Researcher: A phenylalanine on a target helix stands out at this site, among strands bearing both charged and nonpolar side chains. The target is a DUF4252 domain-containing protein from Flavobacterium: MKTVWILLIVCNFSFGQLKVNYYKVQNKFGKTITDKTFVQKKLISDSETAYFSFSKKDSLLLDVSFTKTVGYLDTQFEELRNEFIGNFEPTKVKQWENLVGYYDEKKNIMIIKTFADYTRMKLTEIAFFTSNESIKGFLPLFDENFH

The starting template is an 80-residue minibinder: SVEEELEKIIEDFIEVMKRLLEEGEDSEVVLKLYEEYMAQLMKVAKKHGVPVPEYMVELNRAYYEVLAEYGERIAELEAQ

Predicted complex (target, then binder):
Amino acid sequence: MKTVWILLIVCNFSFGQLKVNYYKVQNKFGKTITDKTFVQKKLISDSETAYFSFSKKDSLLLDVSFTKTVGYLDTQFEELRNEFIGNFEPTKVKQWENLVGYYDEKKNIMIIKTFADYTRMKLTEIAFFTSNESIKGFLPLFDENFH
Amino acid sequence: SVEEELEKIIEDFIEVMKRLLEEGEDSEVVLKLYEEYMAQLMKVAKKHGVPVPEYMVELNRAYYEVLAEYGERIAELEAQ
């Protein structure tokens, strides 16, 4: 990360950027985050859940993941991607039996799609990662030695 | 089975993580634990020649879930 507060503040007030201010998320989803953890779970509906992970340093939203038991339509995925990531130009794509990983190395943004089964007809989980720790953890998915 | 071994790793992670949080360990210690367990999943996958992407997602989910539950519990106690 090379975040300059002034530059980050200007960029973060642009719509469609993941690094949205902590208070904006709290106003939309309610206050439940403490200084002991920076993760918030929200039940969007009976079948849909979201997790928000924030930077301890500056309270910016770094990671967001969604689950939906009935699955996401392609248009729903694109709406979420546009809202939280915006422009996304993956330089690496890796397909697994029930998972597809996308990594934009230039922007250091990763998307993980998880499907209900190997047919990949039903998208049940979506993760948008910009934190170093989450991306580091999933980088091995793109290691050529894994397959 | 390899699946049982991988699930055991995740179950052990949850147990240890909850204990560390209850003992008051800071988030950096817990993050290091998470990274070590992710590496353990990868080691098992490599040993058996089996991809583990589902289990990596599951471990990540468990990490978020436990943090969210702990944060909610602390917020409830502070409101009393």

What does P53N+R61Y+G71Q do to it?

Modeller: Every structure and binding outcome here is computed, not measured. Predicted binding is far weaker, with no reliable placement of the binder. In its third helix, P53 originally rests against target W96, L99 and L141, and R61 pairs with target E125. Losing nonpolar packing or that charge pair could be responsible.

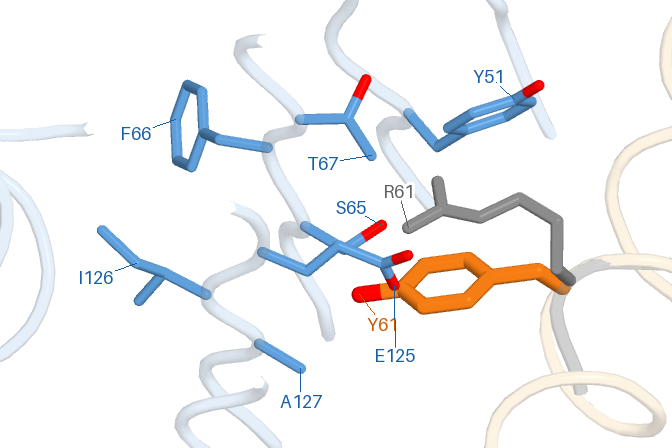
R61Y is overlaid on the earlier pose near target Y51 and E125, with the old side chain gray, the new orange and target residues blue. Only one of the repeated predictions is pictured each time, with dashes for its possible hydrogen bonds; the text follows the consensus of the predictions, so the two can differ.

Researcher: What about E35D+L67K+A68L?

Modeller: It is much less likely to bind, by the model, and its position is uncertain. Binder L67 lies against target T37 and V39 in the template, where lysine's charge may be unwelcome.

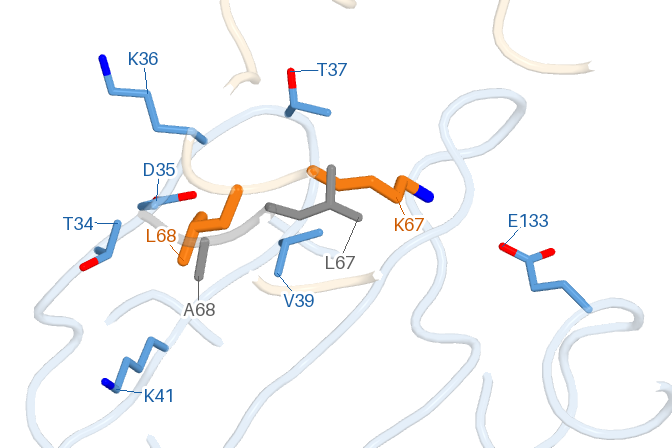
A68L and L67K appear with target T37, V39 and K41.

Researcher: And E35W+P53E+L67R?

Modeller: This is predicted to be very harmful, again without a dependable arrangement. Binder positions 53 and 67 both trade nonpolar side chains for charges, which are probably costly to bury.

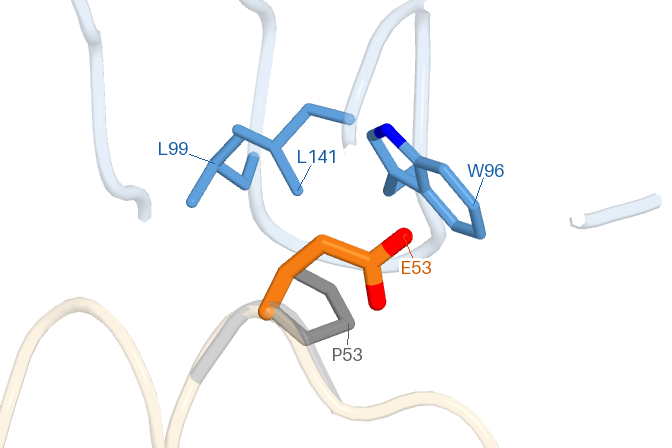
P53E is overlaid on the earlier pose beside target W96, L99 and L141.

Researcher: How does A45G+P51I+Y70F fare?

Modeller: It is predicted to be neutral, so the template stays. Glycine gives up alanine's contact with target F146, while the loop isoleucine keeps target W96 and adds F146 and H147. Binder F70 retains target T37 but loses K36. Gains and losses may cancel.

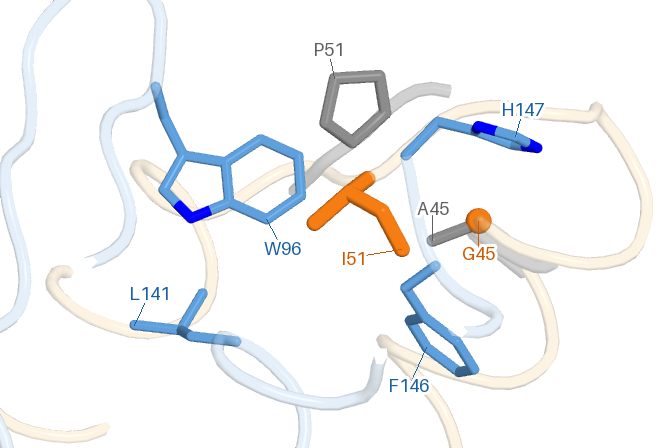
P51I and A45G are shown with target W96, F146 and H147.

Researcher: What happens with M38F+P53A+Y64K?

Modeller: The modelled interface improves, and this becomes the template. In the binder's second helix, M38 only grazes target G137, whereas phenylalanine settles against G137 and F138, that prominent target ring. Binder A53 still meets target W96 and L141. At binder position 64, tyrosine's packing and hydrogen bonds give way to a salt bridge with target D63. Aromatic packing and charge pairing may both help, but no swap is isolated.

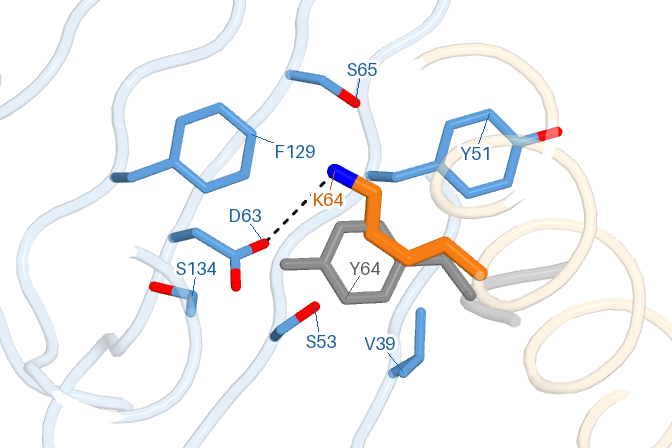
Y64K appears among target Y51, S53, D63 and S134.

Researcher: From there, M56I+E65R+A68R?

Modeller: Predicted binding is much weaker, and no trustworthy complex emerges. In the template, M56 touches target F138 and L141, E65 meets target Y51, and A68 sits against target K41 and Y51. The arginines may crowd this strand surface and repel its lysine.

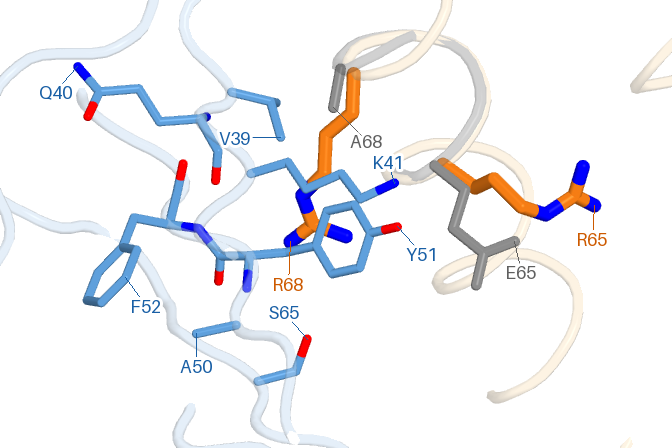
A68R and E65R are overlaid on the earlier pose near target K41 and Y51.

Researcher: What of M56A+V66T+L67V?

Modeller: These swaps are predicted to be beneficial and are carried forward. Binder A56 gives up most of methionine's packing, T66 makes no lasting contact, and V67 keeps target V39 but loses T37. Those changes hardly explain the gain. Adjustments elsewhere might: binder M42 reaches target L141, and binder E54 hydrogen-bonds to the backbone of target E97.

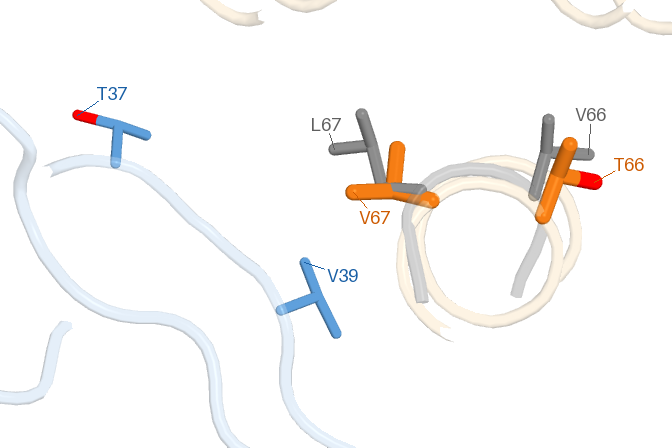
L67V and V66T are drawn with target T37 and V39.

Researcher: And S27G+E54D+A68V?

Modeller: The modelled interface deteriorates. Binder E54 hydrogen-bonds to the target loop backbone at E97 and N98; aspartate, a carbon shorter, apparently cannot reach. Binder V68 adds contacts with target T34 and K41, and binder G27 merely brushes target F38.

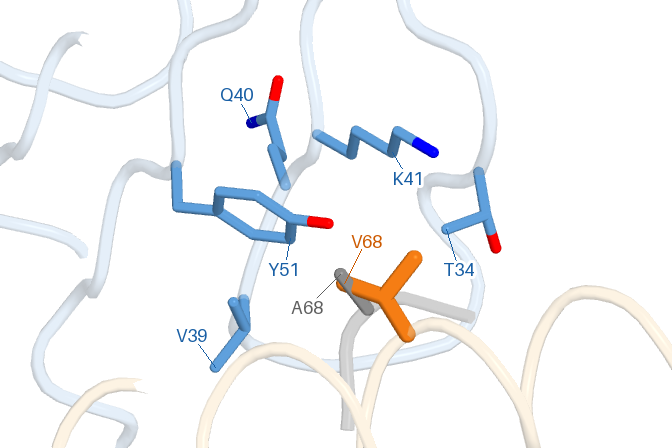
A68V is shown beside target T34, V39, K41 and Y51.

Researcher: How about E35M+A53L+E65Y?

Modeller: By the model, this is less likely to bind. Binder M35 gains target E133, binder Y65 stays against target Y51, and binder L53 adds target L99 and F138. However, binder E54 loses its loop hydrogen bonds, perhaps displaced by the neighboring leucine.

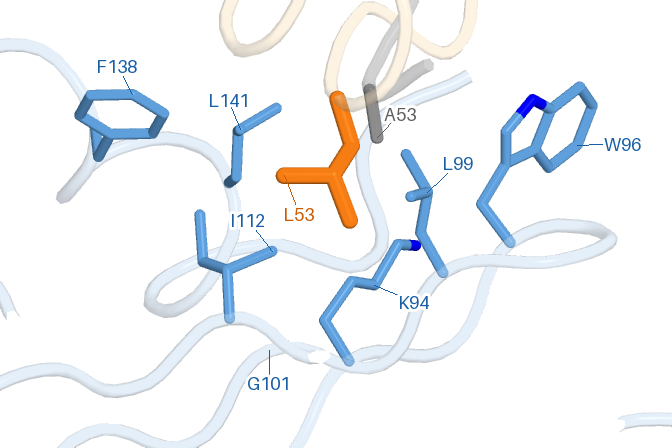
A53L appears among target W96, L99, F138 and L141.

Researcher: What does the trial with E54T+N60L+E78I show?

Modeller: The modelled interface deteriorates sharply. Binder T54 hydrogen-bonds to target E97 but lacks glutamate's hold on the backbone. Binder L60 adds target F129 alongside F138, and binder I78 skims target I33. The extra nonpolar contact seems a poor exchange for the polar groups replaced.

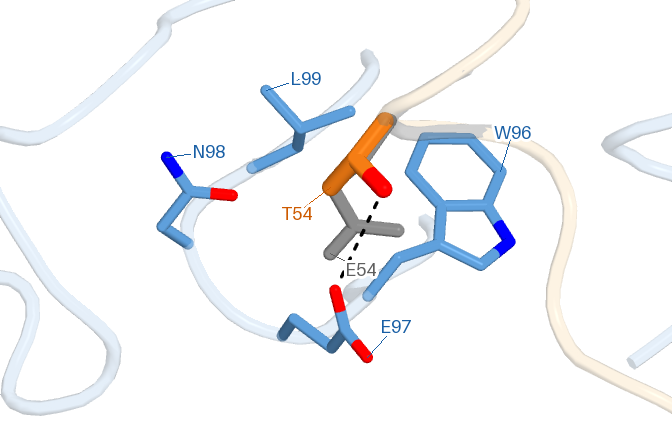
E54T is drawn beside target E97, N98 and L99.

Researcher: And A53V+R61L+E72P?

Modeller: Predicted binding is weaker, and the binder shifts. Its V53 adds target L99, its L61 exchanges the bridge to target E125 for contact with Y51, and its P72 makes a backbone hydrogen bond with target T37. Binder E54 again releases the loop backbone. Proline may distort the helix, contributing to the shift.

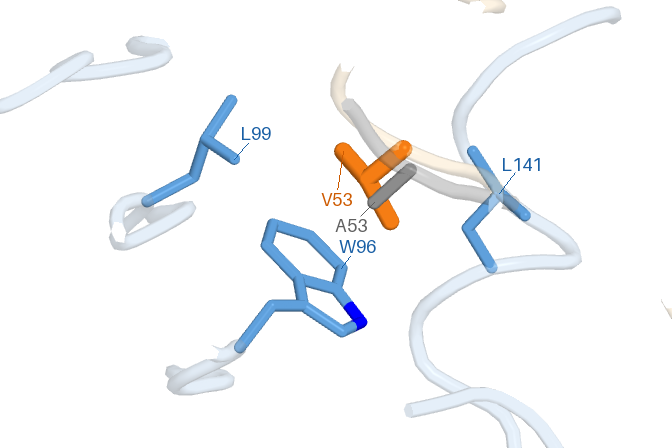
A53V is shown with target W96, L99 and L141.

Researcher: What comes of E28Q+V57I+N60Q?

Modeller: The combination is predicted to be deleterious. Binder I57 gains target F138 and binder Q60 gains target F129, but neutral glutamine at binder position 28 forfeits the salt bridge to target K56. That loss, or crowding by the larger side chains, could explain it.

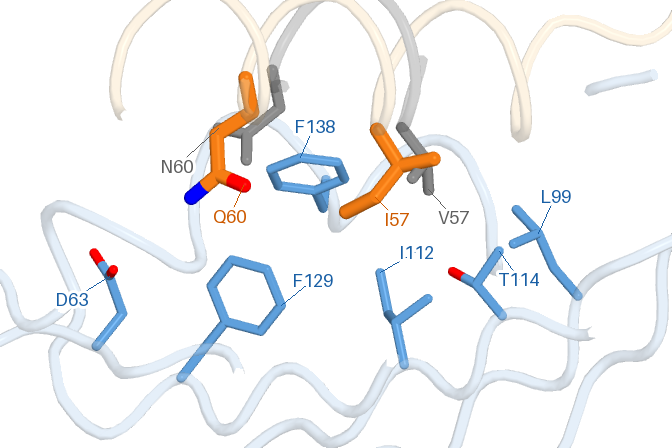
V57I and N60Q appear with target L99, I112, F129 and F138.

Researcher: How does D26R+F38V+E78M do?

Modeller: It is far less likely to bind, by the model. Reversing the charge at binder loop position 26 removes its salt bridge to target K56. Binder V38 still touches target G137 and F138, though presumably over less area, and binder position 78 stays unengaged. Binder E54 also loses its bond to the backbone of target E97.

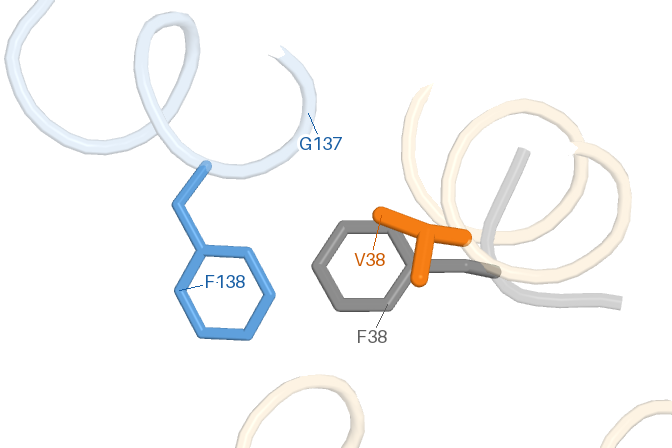
F38V is drawn against target G137 and F138.

Researcher: What about K64Y+A68V+I74W?

Modeller: This set is predicted to be harmful. Binder Y64 gains target Y51 and S65, binder V68 adds target K41, and binder W74 reaches target K36. Yet the bridge to target D63 disappears, as do binder E54's loop bonds, suggesting that bulk cannot replace these polar links.

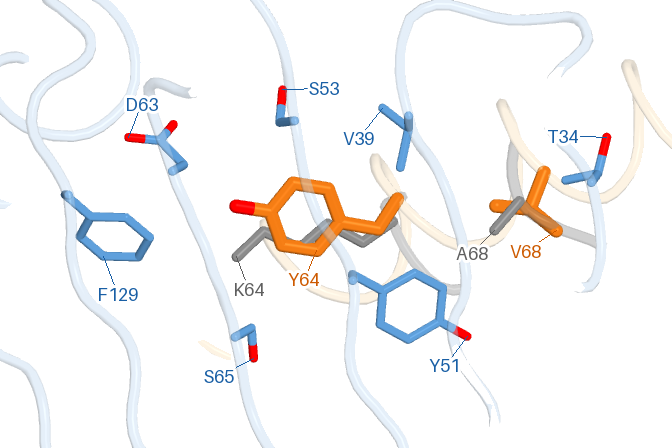
K64Y and A68V appear near target V39, Y51, D63 and S65.

Researcher: And Y34R+E35Q+Y63L?

Modeller: Predicted binding is stronger, making this the template. Binder positions 34 and 35, previously scarcely involved, now hydrogen-bond to the target's helical backbone: arginine to S134, glutamine to G137. The arginine also lies along target F138, while binder position 63 remains marginal. Long polar side chains plausibly suit this exposed backbone, although a new bridge from binder E28 to target K57 may also contribute.

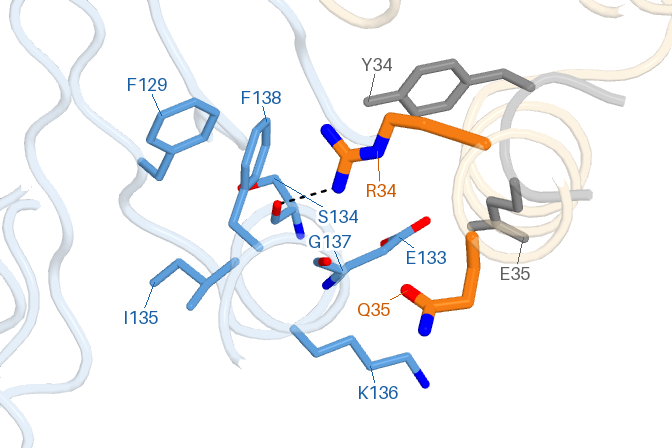
Y34R and E35Q are shown with target S134, G137 and F138.

Researcher: What does F38Q+G49H+E54D give?

Modeller: The modelled interface deteriorates. Binder Q38 hydrogen-bonds to the backbone of target G137 but leaves target F138, and binder Q35 loses its own bond. Binder H49 finds no stable partner, and binder D54 again falls short of the target loop backbone.

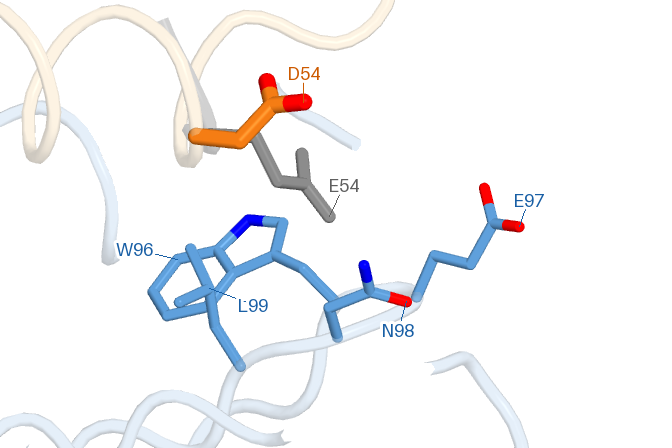
E54D appears beside target E97, N98 and L99.

Researcher: Which design is best overall?

Modeller: The template combining M38F+P53A+Y64K, M56A+V66T+L67V and Y34R+E35Q+Y63L has a confidently modelled interface and far stronger predicted binding than the start. Its sequence is: SVEEELEKIIEDFIEVMKRLLEEGEDSEVVLKLRQEYFAQLMKVAKKHGVPVAEYAVELNRALKETVAEYGERIAELEAQ

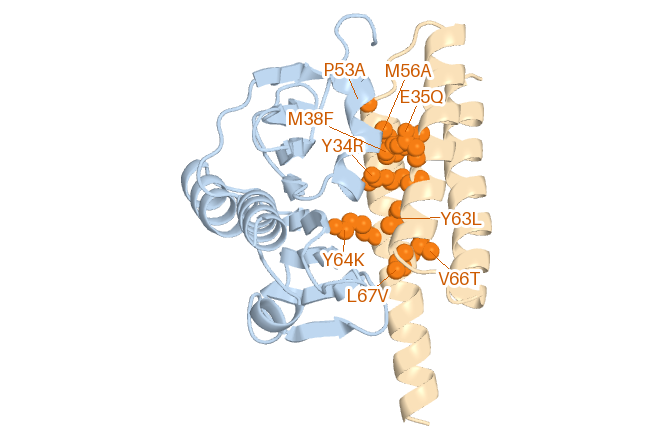
The final complex shows the target in pale blue and the binder in pale orange, with side chains that differ from the start as orange spheres.

Researcher: So what does this target want from a binder?

Modeller: Because the swaps come in groups, individual preferences are inferences. Around target G137, F138 and L141, the predictions favor an aromatic ring at binder position 38 and nonpolar M42, with long hydrogen-bond donors at binder 34 and 35. They favor small A53 and nonpolar V57 on the binder against the target's W96 and L99 patch, and compact V67 against target V39.

A recurring preference is glutamate at binder 54, long enough to reach the backbone of target E97 and N98. Complementary charges complete the interface: binder K64 with target D63, binder R61 with target E125, and acids at binder 26 and 28 near target K56 and K57.

The predictions argue against shortening binder 54, putting positive charge at binder 67, enlarging the binder's alanines at 53 and 68, or gaining packing at the expense of those polar links.